The target is a pyridoxamine 5'-phosphate oxidase N-terminal domain-containing protein from Actinomycetes, with this sequence: MSVIDEIGRSKHVSLVTFKRDGTGVATPVWHVTEGNELYVVSEAKAWKVKRVRNTGRAEVTVCDLRGRIAPGAASAKGTARLLDEAGTAAAREKLARKYVSSRVGNWFARLLHLRRPPLVAIAVTL

We start from this antibody Fv, numbered sequentially along each chain: VH: QVQLQESGAGLVKPSETLSLTCGVAGGSISDANLSWIRQPPGKGLEWIGEILDEDTTYYNPSLKSRVTISVDTSKSQFSLKLSSVTAADTAVYYCARSEDGDSDSNAFDYWGQGTLVTVSS VL: DIQMTQSPSILSASVGDRVTITCRASQSIGNRLAWYQQKPGKAPTLVIYDASKLYSGVPSRFSGTESGTEFTLTISSLQPDDFATYYCQQYRYDPYTFGQGTKLEIK

Folding the sequences together gives this model.
Amino acid sequence: MSVIDEIGRSKHVSLVTFKRDGTGVATPVWHVTEGNELYVVSEAKAWKVKRVRNTGRAEVTVCDLRGRIAPGAASAKGTARLLDEAGTAAAREKLARKYVSSRVGNWFARLLHLRRPPLVAIAVTL
Amino acid sequence: QVQLQESGAGLVKPSETLSLTCGVAGGSISDANLSWIRQPPGKGLEWIGEILDEDTTYYNPSLKSRVTISVDTSKSQFSLKLSSVTAADTAVYYCARSEDGDSDSNAFDYWGQGTLVTVSS
Amino acid sequence: DIQMTQSPSILSASVGDRVTITCRASQSIGNRLAWYQQKPGKAPTLVIYDASKLYSGVPSRFSGTESGTEFTLTISSLQPDDFATYYCQQYRYDPYTFGQGTKLEIK
Repeated sequence: MSVIDEIGRSKHVSLVTFKRDGTGVATPVWHVTEGNELYVVSEAKAWKVKRVRNTGRAEVTVCDLRGRIAPGAASAKGTARLLDEAGTAAAREKLARKYVSSRVGNWFARLLHLRRPPLVAIAVTL
Repeated sequence: QVQLQESGAGLVKPSETLSLTCGVAGGSISDANLSWIRQPPGKGLEWIGEILDEDTTYYNPSLKSRVTISVDTSKSQFSLKLSSVTAADTAVYYCARSEDGDSDSNAFDYWGQGTLVTVSS
Repeated sequence: DIQMTQSPSILSASVGDRVTITCRASQSIGNRLAWYQQKPGKAPTLVIYDASKLYSGVPSRFSGTESGTEFTLTISSLQPDDFATYYCQQYRYDPYTFGQGTKLEIK
């Protein structure tokens, strides 16, 4: 079983994105994989989005919902890019399918009725 | 230590354009977002808009038709232009910064001292 | 726009008092709330961010809490330097919006 397969089956990854000075910042995120690409949806104003725009680097490691990493957790390095509106909509749909089969899916559907800030998807090529 | 300093004309005639510059000293503007915020005398605070980079700006919808925020990274300067001003635009104008840290916080951790702009004949 | 409603508008207190200022958002904003202190003729200064996190250099007598759409700023033992106007501000949705302010005055 590949590292990418282990990452794809996990509920959360620690997504590390980088400042221009090389400093990495880790945030726990929901994600979905297709092939060697991992998708995350974020608020457009989030710092991780600005970091991806600036540096295009990312690293992912399987974590718990608080971002804690167990010894031997699957990890991969990659490159990251921001998707346009159509790509963001597609990534949101992929994420919805992954998390709909859990109790989070009902909560996620409720969030779709609330006003939300603009969203953008991050695609990480692993 | 990062410092922000607003500058520009303190008196602007009605229907003209208010123009301010925010200079950044003691730090880089590359990893920060900058907002313009105003406070009419004796009143509360109103967010005007922010700039994340040269291509990414967000404006208060109430002002969007009249406002332009821009950045000149080579000079470490941000600017505000507000067109077609009236007496209602009289306020202290602040530039304020949020900095990339250990969370996704956009709280304003550094503020300039503010500059009063009076719109009067 | 998200309305931020502060109470009280004016709070009179003495040095040593425990004071609490309340801010209510018109809809859910998560933890995207800051508290600022502003003294006359000065710019606001950040006190609390993310609803409950103390900004660097701010005395530990300041604290923030959240419950749903209601947020509080507490000063556990009021000092002379704490008499000021306090604003809450949400940064979840555009436009960012501020409460109308709470003036904390000496009794």

Every structure and outcome here is computed by a predictive model rather than measured.

Our first step is heavy-chain N106H, in CDR-H3, where asparagine only grazes the target's K45 and W47. The modelled interface improves, and this becomes the parent sequence. Histidine rests against W47 and hydrogen-bonds to the K45 backbone. Its ring probably fills the space better, outweighing a lost salt bridge between heavy-chain D104 and target K48.

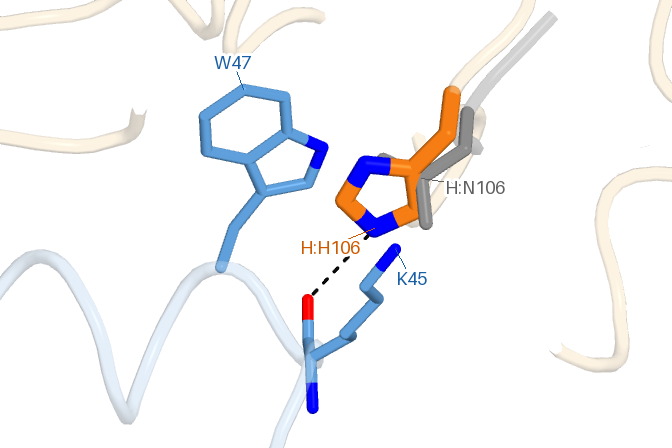
Heavy-chain N106H beside target K45 and W47, with the old side chain gray, the new one orange and target residues blue. These views use one predicted model apiece and draw its polar contacts as dashes; the discussion ignores those that don't recur across predictions.

In the same loop, consider heavy-chain D100I. The aspartate forms a salt bridge with target R51, lies against K19 and W47, and hydrogen-bonds to K19 through its backbone. The variant ranks far lower. Its pose is too uncertain for us to read contacts, but losing the charge that pairs with R51 is a plausible cause.

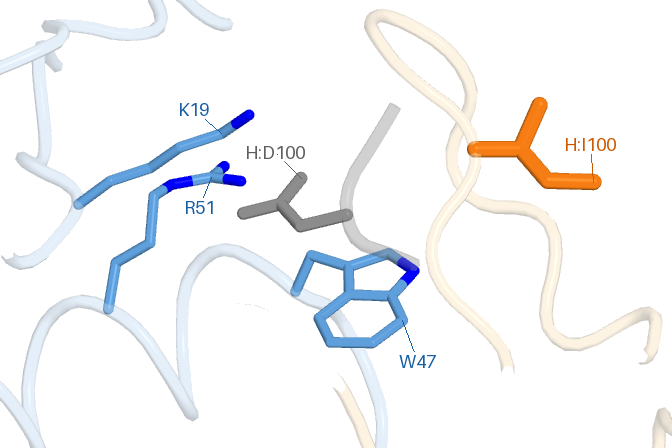
Heavy-chain D100I, overlaid on the parent's pose, with target K19, W47 and R51.

Heavy-chain D100E lengthens that same partner of target R51 by one carbon. Predicted binding is weaker. Glutamate keeps the salt bridge and the W47 contact and reaches target V25, but lets go of K19. Charge alone seems insufficient, so length probably matters too.

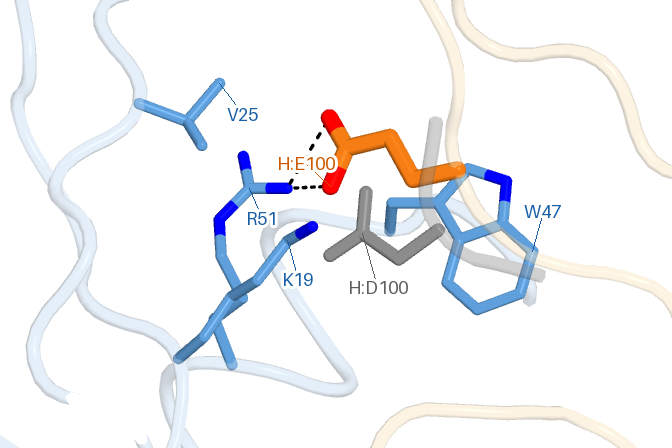
Heavy-chain D100E among target K19, V25, W47 and R51.

With heavy-chain D100K, lysine takes the aspartate's place beside target K19, W47 and R51. The modelled interface deteriorates sharply. No reliable pose emerges, though we might expect K19 and R51 to repel another positive charge. The aspartate stays.

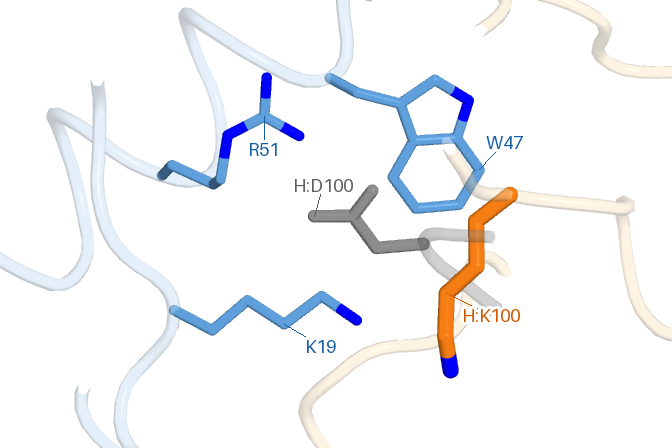
Heavy-chain D100K with target K19, W47 and R51.

Over in CDR-H1, heavy-chain I29V trims a residue that just brushes target K50. The mutation is predicted to be harmless, but brings no gain and is left behind. Valine makes no consistent contact with the target, suggesting that this side chain contributes little directly.

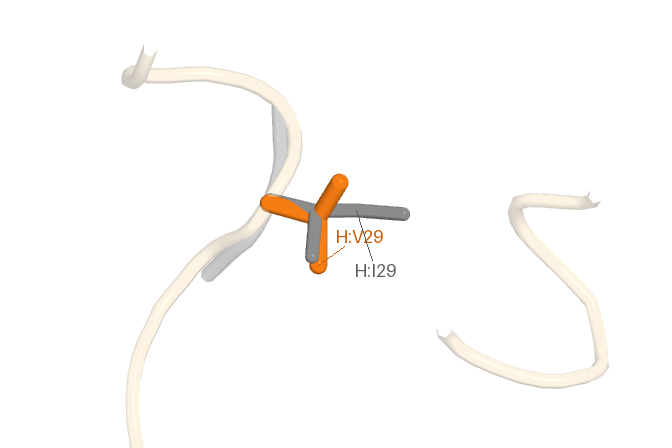
Heavy-chain I29V, with no target residue near enough to show.

Now we cross to CDR-L3 for light-chain Y93H. Tyrosine lies along the target's loop residues R115, R116 and P117, hydrogen-bonding to the R115 backbone. The variant ranks about level with the parent sequence, which we keep. Histidine covers the same residues without the hydrogen bond, so that bond looks dispensable.

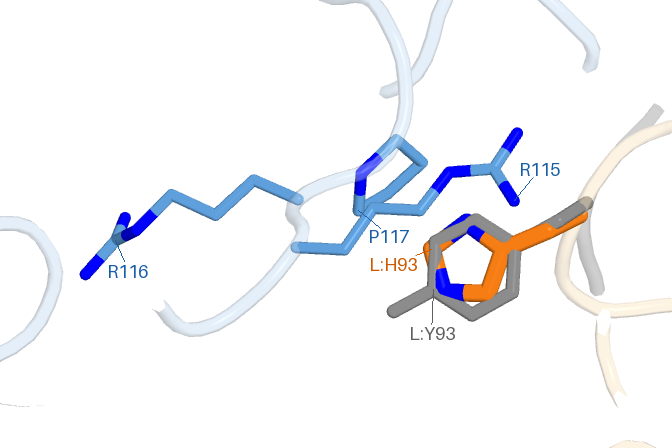
Light-chain Y93H alongside target R115, R116 and P117.

Back in CDR-H1, heavy-chain N33M replaces an asparagine that leans on W47 and hydrogen-bonds to K50, both in a target helix. Predicted binding is stronger, and we carry the mutation forward. Methionine nestles against both, and its flexible, nonpolar side chain probably suits the tryptophan ring and the lysine's hydrocarbon stem. Neighbours shift too: heavy-chain D104 regains its salt bridge with target K48, and heavy-chain L52 meets target K45, while heavy-chain H106 loses its hydrogen bond.

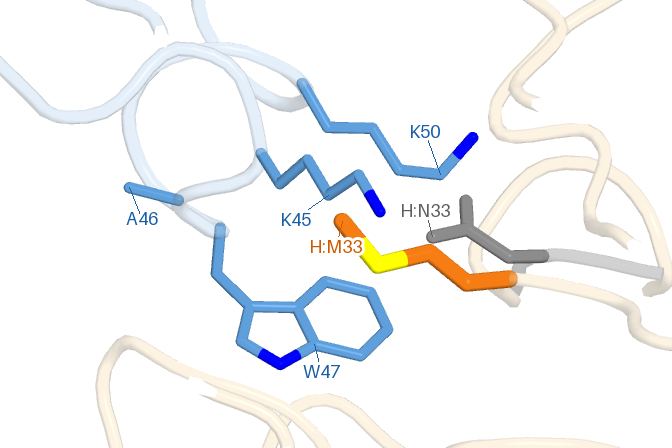
Heavy-chain N33M with target K45, A46, W47 and K50.

On this background, heavy-chain H106N restores asparagine where histidine now sits against target K45 and W47. It ranks lower, so histidine remains. Asparagine hydrogen-bonds to W47, but the ring's packing is gone. Since histidine is preferred even without its bond to the K45 backbone, packing is its likelier contribution.

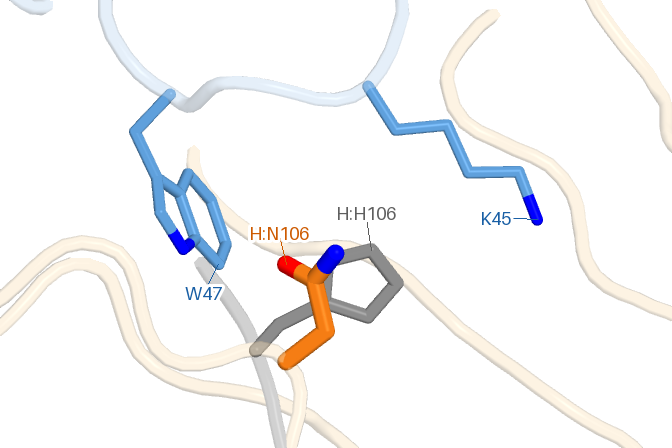
Heavy-chain H106N next to target K45 and W47.

Heavy-chain D100L returns us to the aspartate that touches target K19 and W47 and pairs with R51. This step is predicted to be harmful, and we drop it. Leucine merely skims W47, with no hold on K19 or R51. Taken together, the substitutions here suggest a need for both negative charge and short reach.

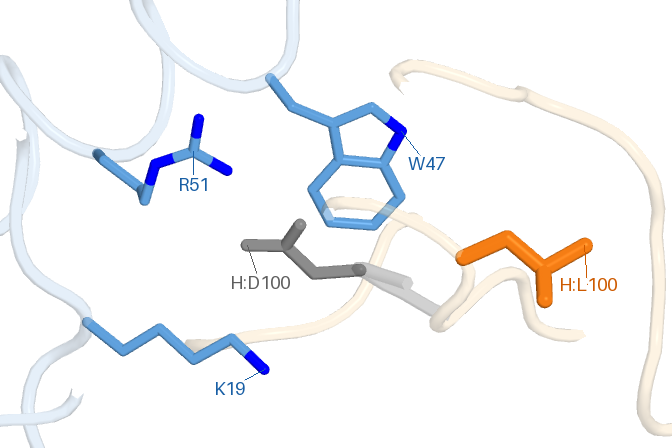
Heavy-chain D100L with target K19, W47 and R51.

Further along CDR-H3 comes heavy-chain D104M. This aspartate touches target A46, forms a salt bridge with K48 and shares a backbone-to-backbone hydrogen bond with W47. Predicted binding is much weaker, and the parent sequence stands. Methionine loses these interactions and scarcely reaches W47, while heavy-chain H106 also slips off that tryptophan. The aspartate may help seat the whole loop.

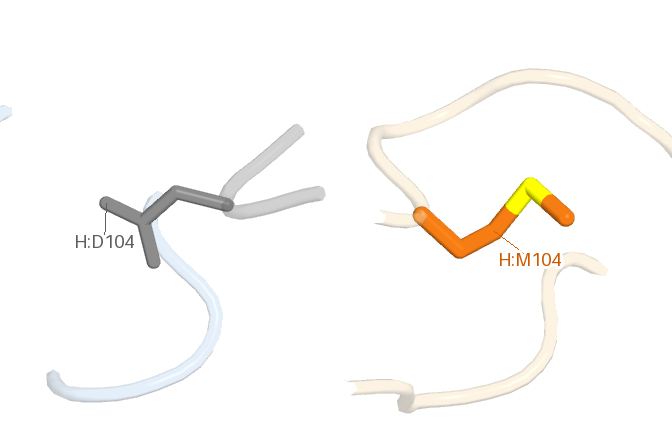
Heavy-chain D104M, with the parent overlaid on the variant's pose and no target residue near enough to show.

Next is heavy-chain S30E, in CDR-H1, where the serine's backbone hydrogen-bonds to target K50 and N54. The modelled interface is about as good as before, so serine stays. Glutamate adds a salt bridge with target R20 and keeps the K50 bond, but the N54 bond disappears, as does one between light-chain D94 and target R115. The gains and losses may cancel.

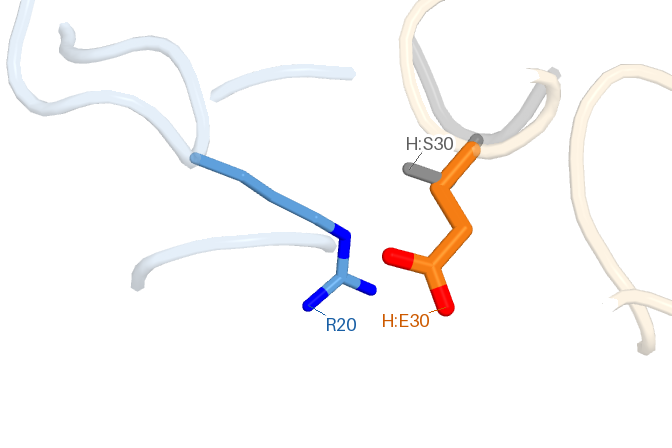
Heavy-chain S30E beside target R20.

In CDR-H2, heavy-chain E50D shortens an acid that lies against target K45 and forms a salt bridge with it. Predicted binding is essentially unchanged, and we keep glutamate. Aspartate makes the same contacts, perhaps because the flexible lysine can meet an acid of either length.

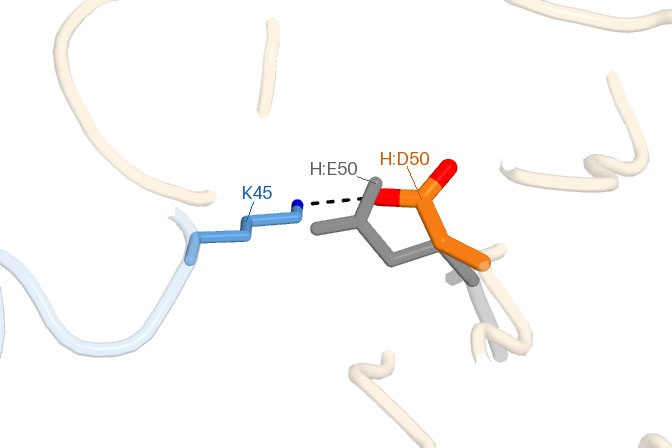
Heavy-chain E50D beside target K45.

Light-chain Y93L revisits the tyrosine that covers target R115, R116 and P117 and bonds to the R115 backbone. The mutation is predicted to be helpful and joins the parent sequence. Leucine touches the same stretch without the hydrogen bond. So does histidine, which brings no gain, so the contacts alone don't explain this. A nonpolar side chain may better suit the proline and the arginine stems.

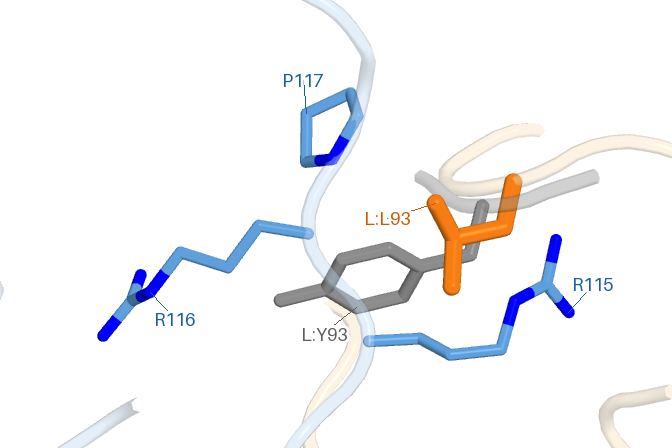
Light-chain Y93L alongside target R115, R116 and P117.

Heavy-chain S30H puts a ring in place of the serine whose backbone bonds to target K50 and N54. The ranking hardly moves, and we leave the mutation out. Histidine preserves both bonds and adds contact with target R20. Apparently, reaching that arginine from here earns little.

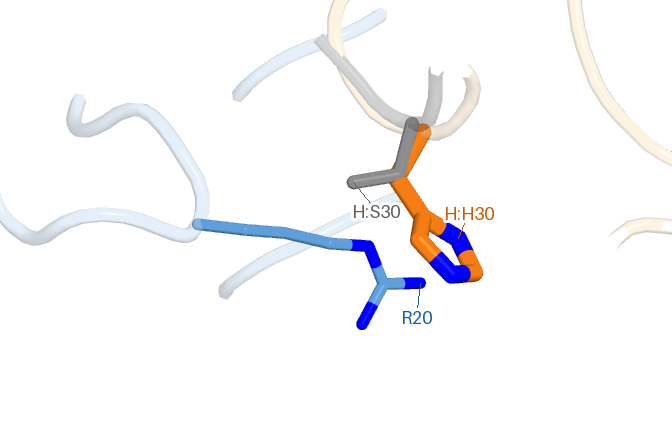
Heavy-chain S30H beside target R20.

With heavy-chain M33Y, tyrosine replaces the methionine resting on target W47 and K50. The modelled interface deteriorates, so methionine is retained. Tyrosine keeps both contacts, adds target K45 and hydrogen-bonds to its backbone. However, hydrogen bonds from heavy-chain D31 to target R20 and from heavy-chain A32 to target K50 are lost. The bulky ring may be displacing CDR-H1.

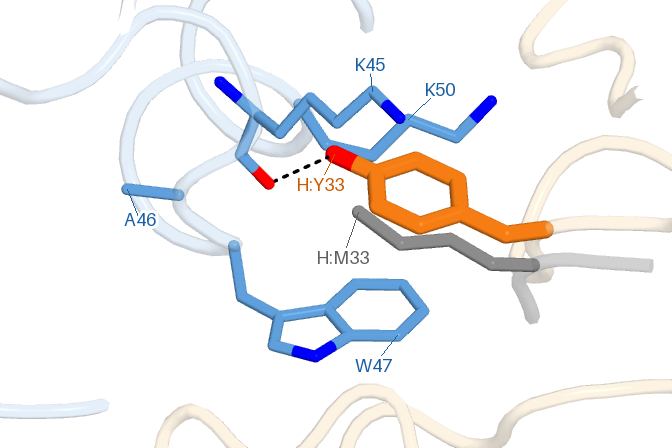
Heavy-chain M33Y with target K45, A46, W47 and K50.

The best design of the series combines heavy-chain N33M/N106H with light-chain Y93L, and it ranks far higher than the start: VH: QVQLQESGAGLVKPSETLSLTCGVAGGSISDAMLSWIRQPPGKGLEWIGEILDEDTTYYNPSLKSRVTISVDTSKSQFSLKLSSVTAADTAVYYCARSEDGDSDSHAFDYWGQGTLVTVSS VL: DIQMTQSPSILSASVGDRVTITCRASQSIGNRLAWYQQKPGKAPTLVIYDASKLYSGVPSRFSGTESGTEFTLTISSLQPDDFATYYCQQYRLDPYTFGQGTKLEIK

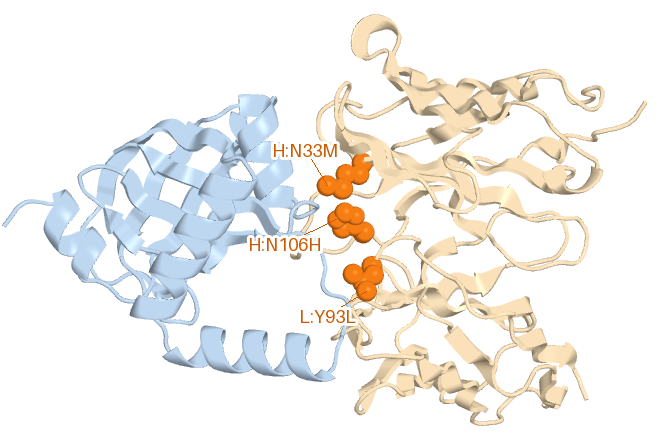
The final complex, with the target pale blue, the binder pale orange and the side chains at heavy-chain N33M/N106H and light-chain Y93L as orange spheres.

So what does this target want? Its site is rich in lysine and arginine, and the predictions favor well-placed acids. The clearest case is aspartate at heavy-chain 100, facing target R51. Heavy-chain 104 also favors aspartate over methionine, although its contacts come and go and are not evident in the final model. Either acid serves at heavy-chain 50, facing target K45.

Alongside those charges, the predictions favor snug packing: methionine at heavy-chain 33 against target W47 and K50, histidine at heavy-chain 106 against target K45, and leucine at light-chain 93 along target R115 to P117. They argue against lengthening, neutralizing or reversing the acid at heavy-chain 100, and against tyrosine's bulk at heavy-chain 33. And an extra polar contact is no guarantee of progress, since at heavy-chain 33 and light-chain 93 the preferred side chains make no hydrogen bond at all.